User: The target is bacterial NADH-quinone oxidoreductase subunit C, and the binder is a nanobody. Where do they meet?

Target sequence: MPQLSAEELRTRMRRDLPGAVLEAAPLQIVPPAHGSKGPFVTPDVLVEPTRLLDAALYLRDQVGYTYLSDIAVVDYLTDNLLEVVYRFYHLDGGPSLALKVRLSRENPELPSLTPHWPGANFHEREAYDLYGVVFTGHPFLRRIYMWDEFEGFPMRKDFPKQGDKYIGAEE

Starting nanobody: QLQLVESGGGLVQAGGSMRLSCAASRNNLKYIMGWHRQAPGKQRELVAKIFYKATYYADSVKGRFTISRDNTKNTVYLQMNSLKVEDTAVYYCAAEDPRIDITYWGQGTQVTVSS

Modelled complex:
């Protein structure tokens, strides 16, 4: 079956998951690199963080978005938010769907999707390690890039520079 | 398929300085880049590593060595100051991908510190 438009999908989700779908507020986003404007519009759905698992399971079981390909984190420092983006693909193919949640940077928590999508395991560990998002119910939430005693989250925009200034750059 | 080429080694007097370079054959941002060294008759040991803004140094070199990177050139550097005779070793560049537990190694460059 053809995939629903983003607006059709949000309408169904508002009906079937009352209170889950949020109205997206504009974020201050730096435009793509100059002269670059992608023709692709990815449908997205913004959901309440506590309803993430309900929304993901609905998309999988009722709509057919069965494949979770990746988890990305965007640090909106000026808005004091982390946005977590789950990229799902429909079993019939076609464009991906972005399922989004917005979290406070101070105490970012989400339920783990790993029990339902084992392929989420390392993506969630990466987001934890580099951005500090805690995935409750993850079977083994441990740093993968940084060593265990490392303090802080190096991909956050306000992470302080460590080590010496770059010296000897080529002319 | 990632290839790493070290350069900058040679002979230097104790107390001197030297900079090593490691050029990667492609974008290396996703790897933990690092320097290891192996003195004659000893095991290879970690010297320094860098991932994004985070750096690590072995205690024996902390304060004397600095790891850095130039992402426009896919190159990692090791600035070595206040060199000691015990720093004499072959220095190897490494690129580690912990998601698949693979490490790529360069061929090594000799650093000799004379007293």
């Amino acid at each position: 079956m053809p995939q629903l438009s983003a607006e059709e999908l949000r309408t169904r989700m508002r009906r079937d998951l009352p209170g889950a779908v949020l109205e997206a507020a504009p974020l201050q986003i730096v435009p793509p690199a100059h002269g670059s404007k992608g023709p692709f519009v990815t449908p997205d759905v913004l959901v309440e963080p506590t309803r993430l698992l309900d929304a993901a399971l609905y998309l999988r079981d009722q709509v057919g978005y069965t494949y979770l390909s990746d988890i990305a984190v965007v640090d909106y420092l000026t808005d004091n938010l982390l946005e977590v983006v789950y990229r799902f693909y429909h079993l019939d193919g076609g464009p991906s769907l972005a399922l989004k949640v917005r979290l406070s940077r101070e105490n970012p928590e989400l339920p783990s999707l790993t029990p339902h999508w084992p392929g989420a395991n390392f993506h969630e560990r990466e987001a934890y390690d580099l951005y500090g998002v805690v995935f409750t119910g993850h079977p083994f939430l441990r740093r993968i890039y940084m060593w265990d005693e490392f303090e802080g989250f190096p991909m956050r925009k306000d992470f302080p520079k460590q080590g010496d200034k770059y010296i000897g750059a080529e002319e | 398929q990632l290839q790493l080429v070290e350069s900058g080694g040679g002979l230097v007097q104790a107390g001197g300085s030297m900079r090593l370079s490691c050029a990667a054959s492609r974008n290396n941002l996703k790897y933990i880049m690092g320097w290891h060294r192996q003195a004659p008759g000893k095991q290879r040991e970690l010297v320094a590593k860098i991932f994004y803004k985070a750096t690590y140094y072995a205690d024996s070199v902390k304060g004397r060595f600095t790891i850095s990177r130039d992402n426009t050139k896919n190159t990692v550097y090791l600035q070595m100051n206040s060199l000691k005779v015990e720093d004499t070793a072959v220095y190897y560049c490494a690129a580690e991908d912990p998601r698949i537990d693979i490490t790529y190694w360069g061929q090594g460059t000799q650093v000799t510190v004379s007293s």

Reply: The site is mostly loops, with hydrophobic target residues including Y145, W147, F150 and M155, beside helical L130. The nanobody meets it chiefly through CDR2, helped by CDR1 and CDR3. Numbering is sequential along each chain, not an antibody scheme. All structures and binding effects here are computed, not measured.

User: Does K to Y at position 49 make the nanobody bind more tightly or more loosely?

Reply: More loosely, by prediction. In CDR2, K49 rests against target W147. The tyrosine variant cannot be placed reliably, so contacts do not explain the loss. The starting design remains the reference, the best so far, on which each variant is built.

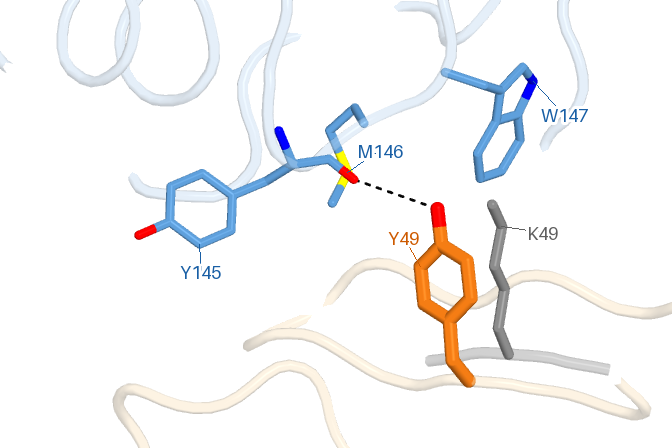
K to Y at position 49 is shown near target Y145, M146 and W147, with the old side chain gray, the new one orange and target residues blue. These views use one predicted model apiece and draw its polar contacts as dashes; the text goes by what most predictions agree on, which may be fewer bonds.

User: Evaluate Y to L at position 57: better binder, worse binder, or equivalent?

Reply: Equivalent in the model, so the reference stays. This CDR2 tyrosine only grazes target G163, and leucine only grazes target Y166, suggesting a peripheral position.

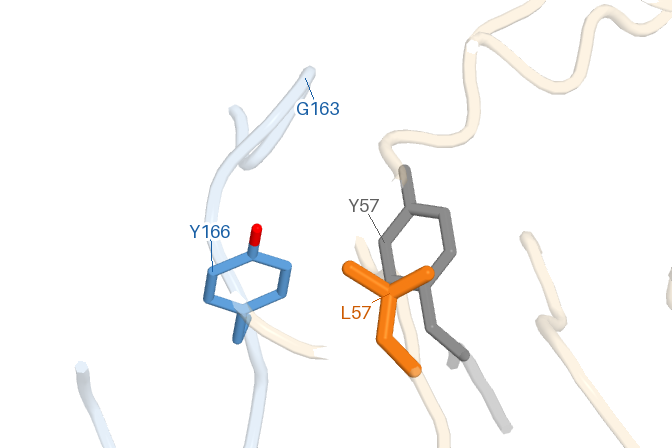
Y to L at position 57 is shown with target G163 and Y166.

User: Do I to Y at position 32, A to Q at 54 and T to I at 55 leave binding intact?

Reply: No, they impair predicted binding and are dropped. In the reference, I32 of CDR1 lies against target Y145, A54 of CDR2 meets target F150, and neighboring T55 skims the surface. Larger side chains may crowd the interface, but the variant has no dependable placement, and no single substitution can be blamed.

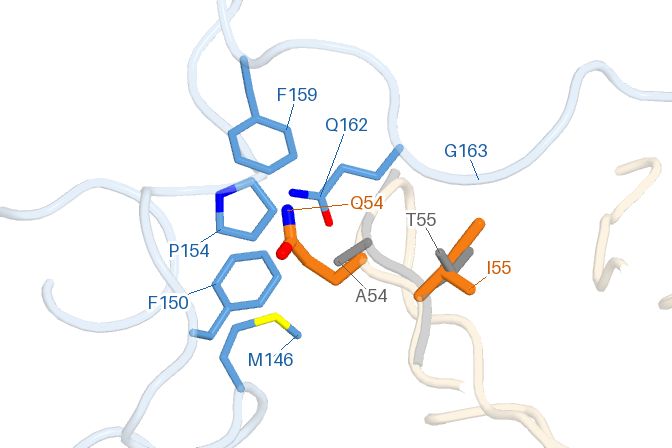
A to Q at position 54 and T to I at 55 are overlaid on the reference pose, near target F150, F159 and Q162.

User: What do K to R at position 30, T to A at 55 and Y to K at 56 do to affinity?

Reply: They raise predicted affinity, and this variant becomes the reference. K56 in CDR2 keeps the tyrosine's contact with target W147 and adds a salt bridge to target E149. Lysine plausibly suits this spot because its carbon chain can lie along a ring while its charge reaches an acid. Binder positions 30 and 55 still touch only lightly. The nanobody shifts, bringing A54 against target W147, while K53 loses its hydrogen bond to the target F159 backbone and R99 eases off target Y145. The credit belongs to the combination.

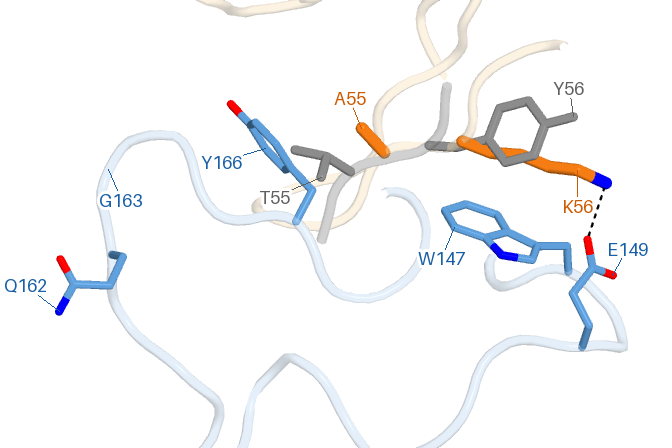
T to A at position 55 and Y to K at 56 are shown with target W147, E149 and Y166.

User: Do F to W at position 51 and Y to F at 52 strengthen the nanobody's hold?

Reply: No, predicted binding gets far weaker, and the reference stands. In its CDR2, F51 nestles among target L130, Y145 and M146, and Y52 meets target M155. The variant finds no convincing orientation. Tryptophan may be too bulky for that hydrophobic cluster, though its effect cannot be separated from losing the tyrosine hydroxyl.

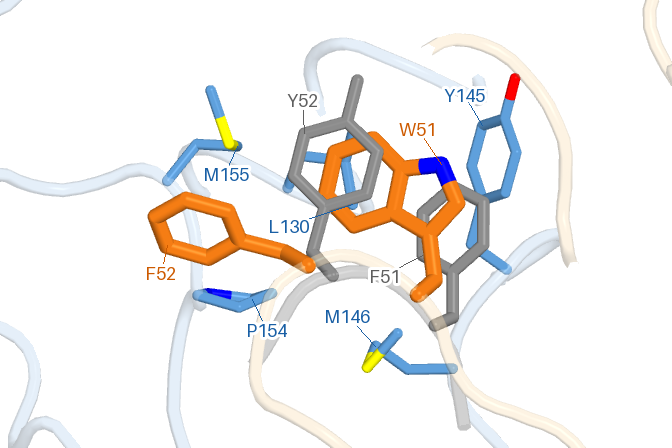
F to W at position 51 and Y to F at 52 are shown with target L130, Y145, M146 and M155.

User: Verdict on Y to L at position 52?

Reply: Beneficial for predicted binding, and it joins the reference. Leucine keeps tyrosine's contact with target M155 and also reaches target L130 and P154. Its branched, nonpolar side chain probably fits this greasy patch better than a flat ring with a polar tip.

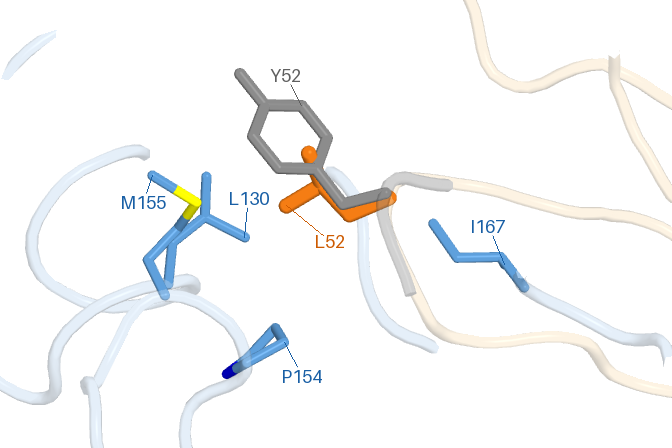
Y to L at position 52 is shown with target L130, P154 and M155.

User: With F to K at position 51 and K to D at 53, is binding tighter or looser?

Reply: Far looser than the reference, by prediction, so neither is kept. The variant cannot be positioned with confidence. Replacing F51 with a charge among target L130, Y145 and M146 is a likely cost. Binder K53 only brushes target K161 and I167, but reversing its charge may also contribute.

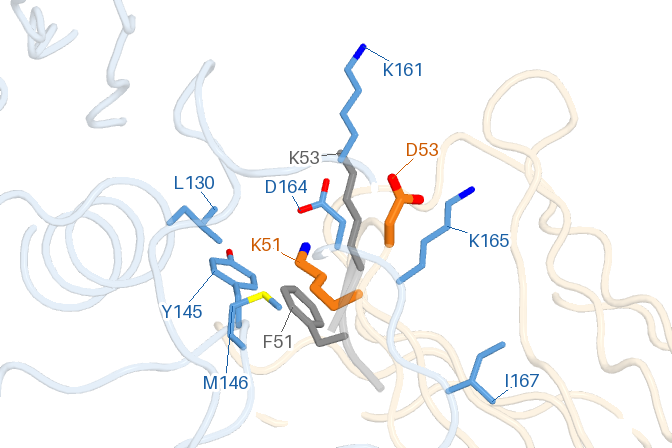
F to K at position 51 and K to D at 53 are shown with target L130, Y145, M146 and K161.

User: Evaluate R to P at position 30 with Y to F at 57: better, worse, or equivalent?

Reply: Equivalent as computed, leaving the reference unchanged. In CDR1, proline grazes target Y145 just as arginine does. Binder position 57 trades a faint contact with target E171 for faint ones with D164, Y166 and I167. Neither position appears to contribute much in this pose.

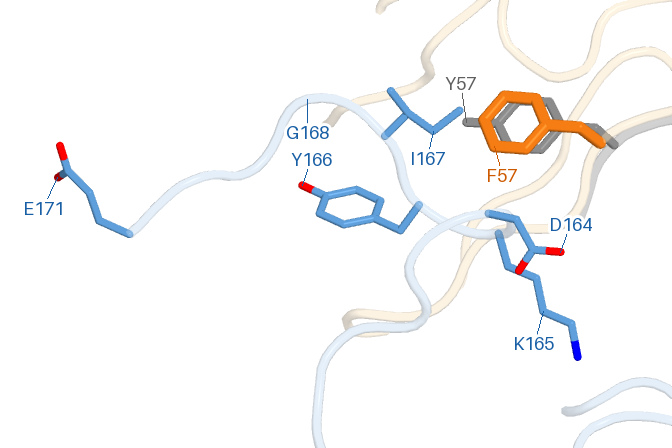
Y to F at position 57 is shown with target D164, Y166, I167 and E171.

User: Does I to V at position 32 leave binding intact?

Reply: Yes, predicted binding is essentially untouched. The nanobody moves, but valine still sits against target Y145, so the smaller branched side chain seems sufficient. With no gain, the reference keeps I32.

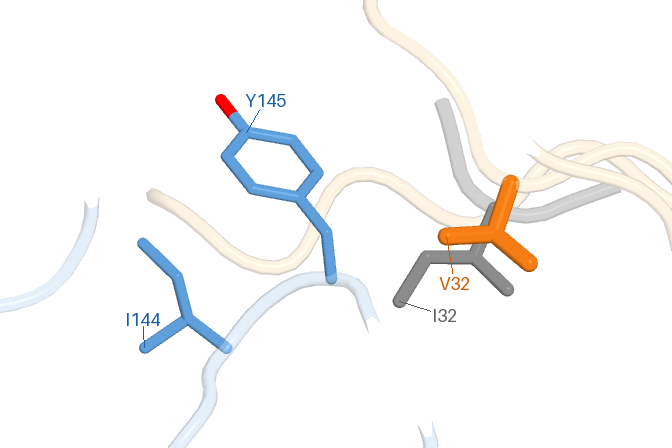
I to V at position 32 is shown with target I144 and Y145.

User: What do R to W at position 30, L to V at 52 and R to F at 99 do to affinity?

Reply: They sharply lower predicted affinity and are discarded. Both arginines touch only lightly beforehand. In a shifted pose, W30 reaches target L130 and M155, K53 meets target K161, and F99 in CDR3 lies against target F122, E126, I144 and Y145. Meanwhile V52 keeps target M155 but loses L130 and P154. Losing leucine's fit or covering acidic E126 with a nonpolar ring might outweigh the added contacts.

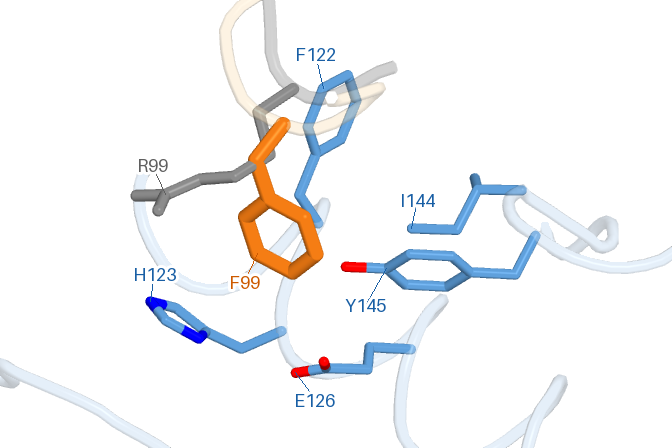
R to F at position 99 is shown with target F122, E126, I144 and Y145.

User: Do A to P at position 55 and R to L at 99 strengthen the hold?

Reply: No, modelled binding gets weaker, and the reference stays. As the pose moves, P55 still skims target W147 but loses alanine's light touch on target G168. L99 settles against target F122 and I144, closer than arginine sits. The contacts do not explain the loss; proline may strain CDR2, or the missing charge may matter.

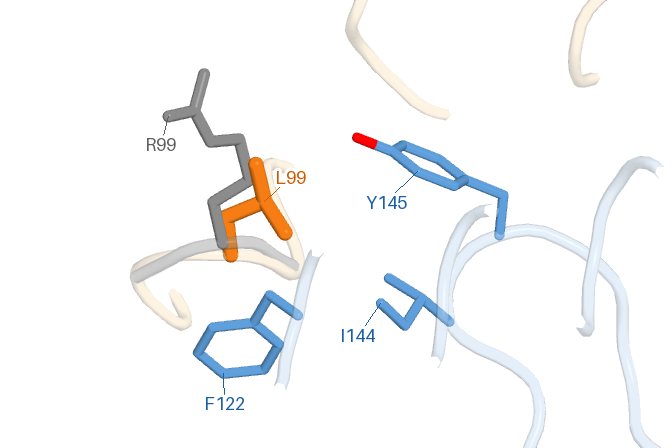
R to L at position 99 is shown with target F122, I144 and Y145.

User: Verdict on K to W at position 53, A to Y at 55 and R to I at 99?

Reply: Detrimental in the prediction, so none is retained. Glancing contacts become closer ones: W53 with target P154, F159 and K161, Y55 with target I167, and I99 with target F122. The nanobody also shifts, perhaps to accommodate the bulk. More hydrophobic contact does not guarantee a better design.

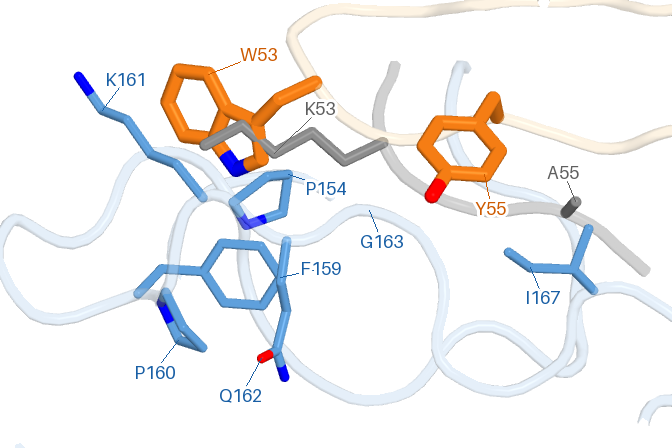
K to W at position 53 and A to Y at 55 are shown with target P154, F159, K161 and I167.

User: With Y to I at position 31 and A to P at 54, is binding tighter or looser?

Reply: Tighter, by prediction, and this variant becomes the reference. Position 31 in CDR1 has no lasting target contact before or after. Where A54 meets target W147 and F150, P54 meets F150 and F159; its ring may suit those aromatics while stiffening CDR2. The pose shifts, and R30 gains a salt bridge to target E126, while K49 leaves target W147 and K56 loses its bridge to target E149. Either substitution could contribute to the gain.

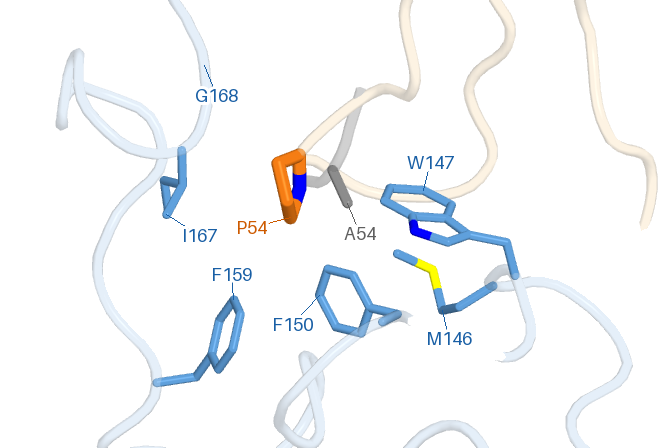
A to P at position 54 is shown with target W147, F150 and F159.

User: Evaluate R to I at position 99 alone: better, worse, or equivalent?

Reply: A worse binder, as modelled, so R99 stays. Arginine now lies against target F122, and so does isoleucine, leaving no lost partner to explain the result. Arginine's length or charge may suit the aromatic ring and nearby target E126, consistent with the setbacks in other variants carrying a hydrophobic residue here.

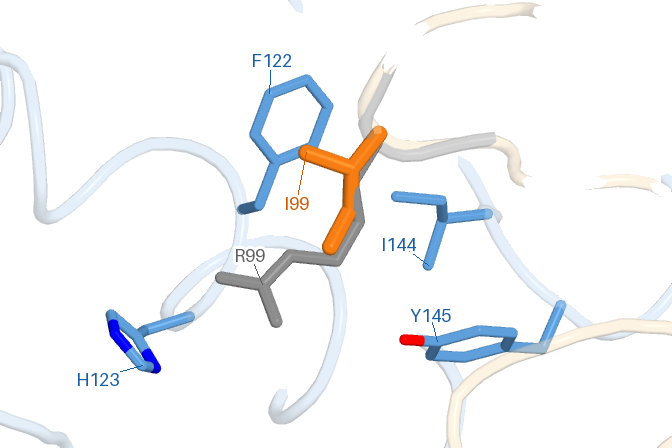
R to I at position 99 is shown with target F122, H123, I144 and Y145.

User: Do R to G at position 30 and L to M at 52 leave binding intact?

Reply: No, they impair computed binding, and the reference holds. The pose shifts, and glycine gives up the salt bridge to target E126, merely brushing target Y145. Methionine retains leucine's partners, target P154 and M155. The lost bridge is a plausible cause, though added flexibility at either position could also cost something.

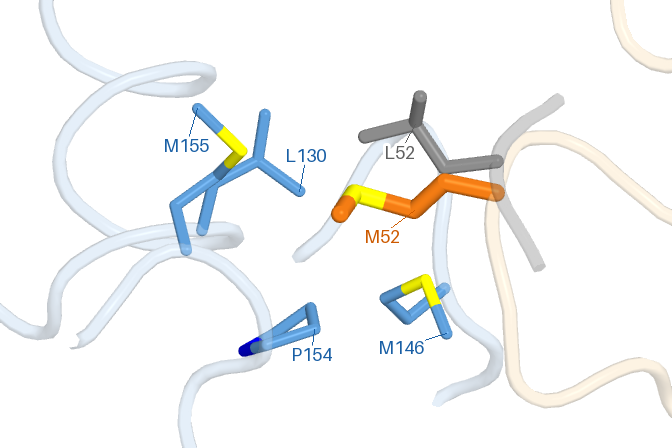
L to M at position 52 is shown with target L130, M146, P154 and M155.

User: What do K to N at position 53, P to V at 54 and P to A at 98 do to affinity?

Reply: They greatly lower expected affinity and are not adopted. P98 in CDR3 presses against target I144 and Y145, whereas alanine only grazes target F122 and I144. In the altered pose, V54 keeps target F150 and F159 and adds W147, position 53 stays peripheral, and K56 regains its bridge to target E149. The lost CDR3 packing, or the loss of both prolines' rigidity, may outweigh those gains.

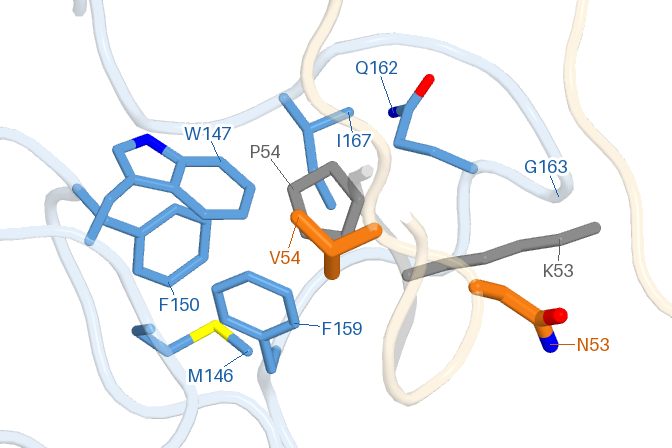
P to V at position 54 and K to N at 53 are shown with target W147, F150, F159 and Q162.

User: Does K to N at position 53 alone strengthen the hold?

Reply: No, predicted binding stays roughly where it is, and the reference keeps K53. Lysine skims target P154, F159 and Q162; after a shift, asparagine skims target P154, D164 and K165. This tolerance suggests that the preceding loss comes mainly from replacing one or both prolines.

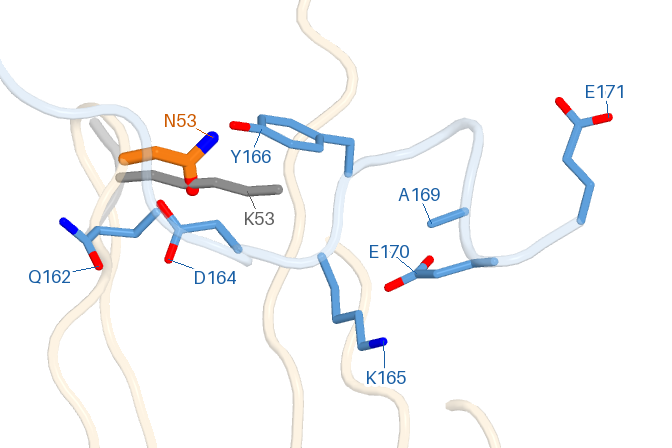
K to N at position 53 is shown with target Q162, D164 and K165.

User: Which design is best overall?

Reply: The current reference, which differs from the start by R30, I31, L52, P54, A55 and K56. It is predicted to bind far better than the start, with moderate confidence in the modelled interface.

Final nanobody: QLQLVESGGGLVQAGGSMRLSCAASRNNLRIIMGWHRQAPGKQRELVAKIFLKPAKYADSVKGRFTISRDNTKNTVYLQMNSLKVEDTAVYYCAAEDPRIDITYWGQGTQVTVSS

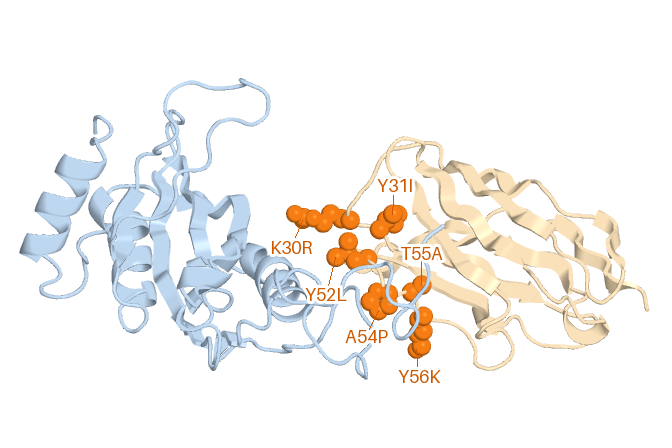
The whole final complex shows the target in pale blue, the binder in pale orange and side chains differing from the start as orange spheres.

User: What does this target want from a binder?

Reply: The predictions favor a closely fitted hydrophobic center. In CDR2, that means F51 against target L130 and Y145, L52 against target P154 and M155, and P54 against target F150 and F159. Leucine at 52 is the only gain isolated by a single substitution. Isoleucine or valine at binder position 32 covers target Y145, and P98 covers target I144 and Y145.

Around that center, they favor long, positive side chains: R30 pairing with target E126, K56 along target W147, and R99 against target F122, although only R99 has support from a single substitution. Binder positions 53 and 57 tolerate some change.

They disfavor a hydrophobic replacement for R99, and combinations that enlarge or charge position 51, add bulk across positions 53 to 55, or remove both interface prolines. Side-chain fit appears to matter more than sheer amount of contact.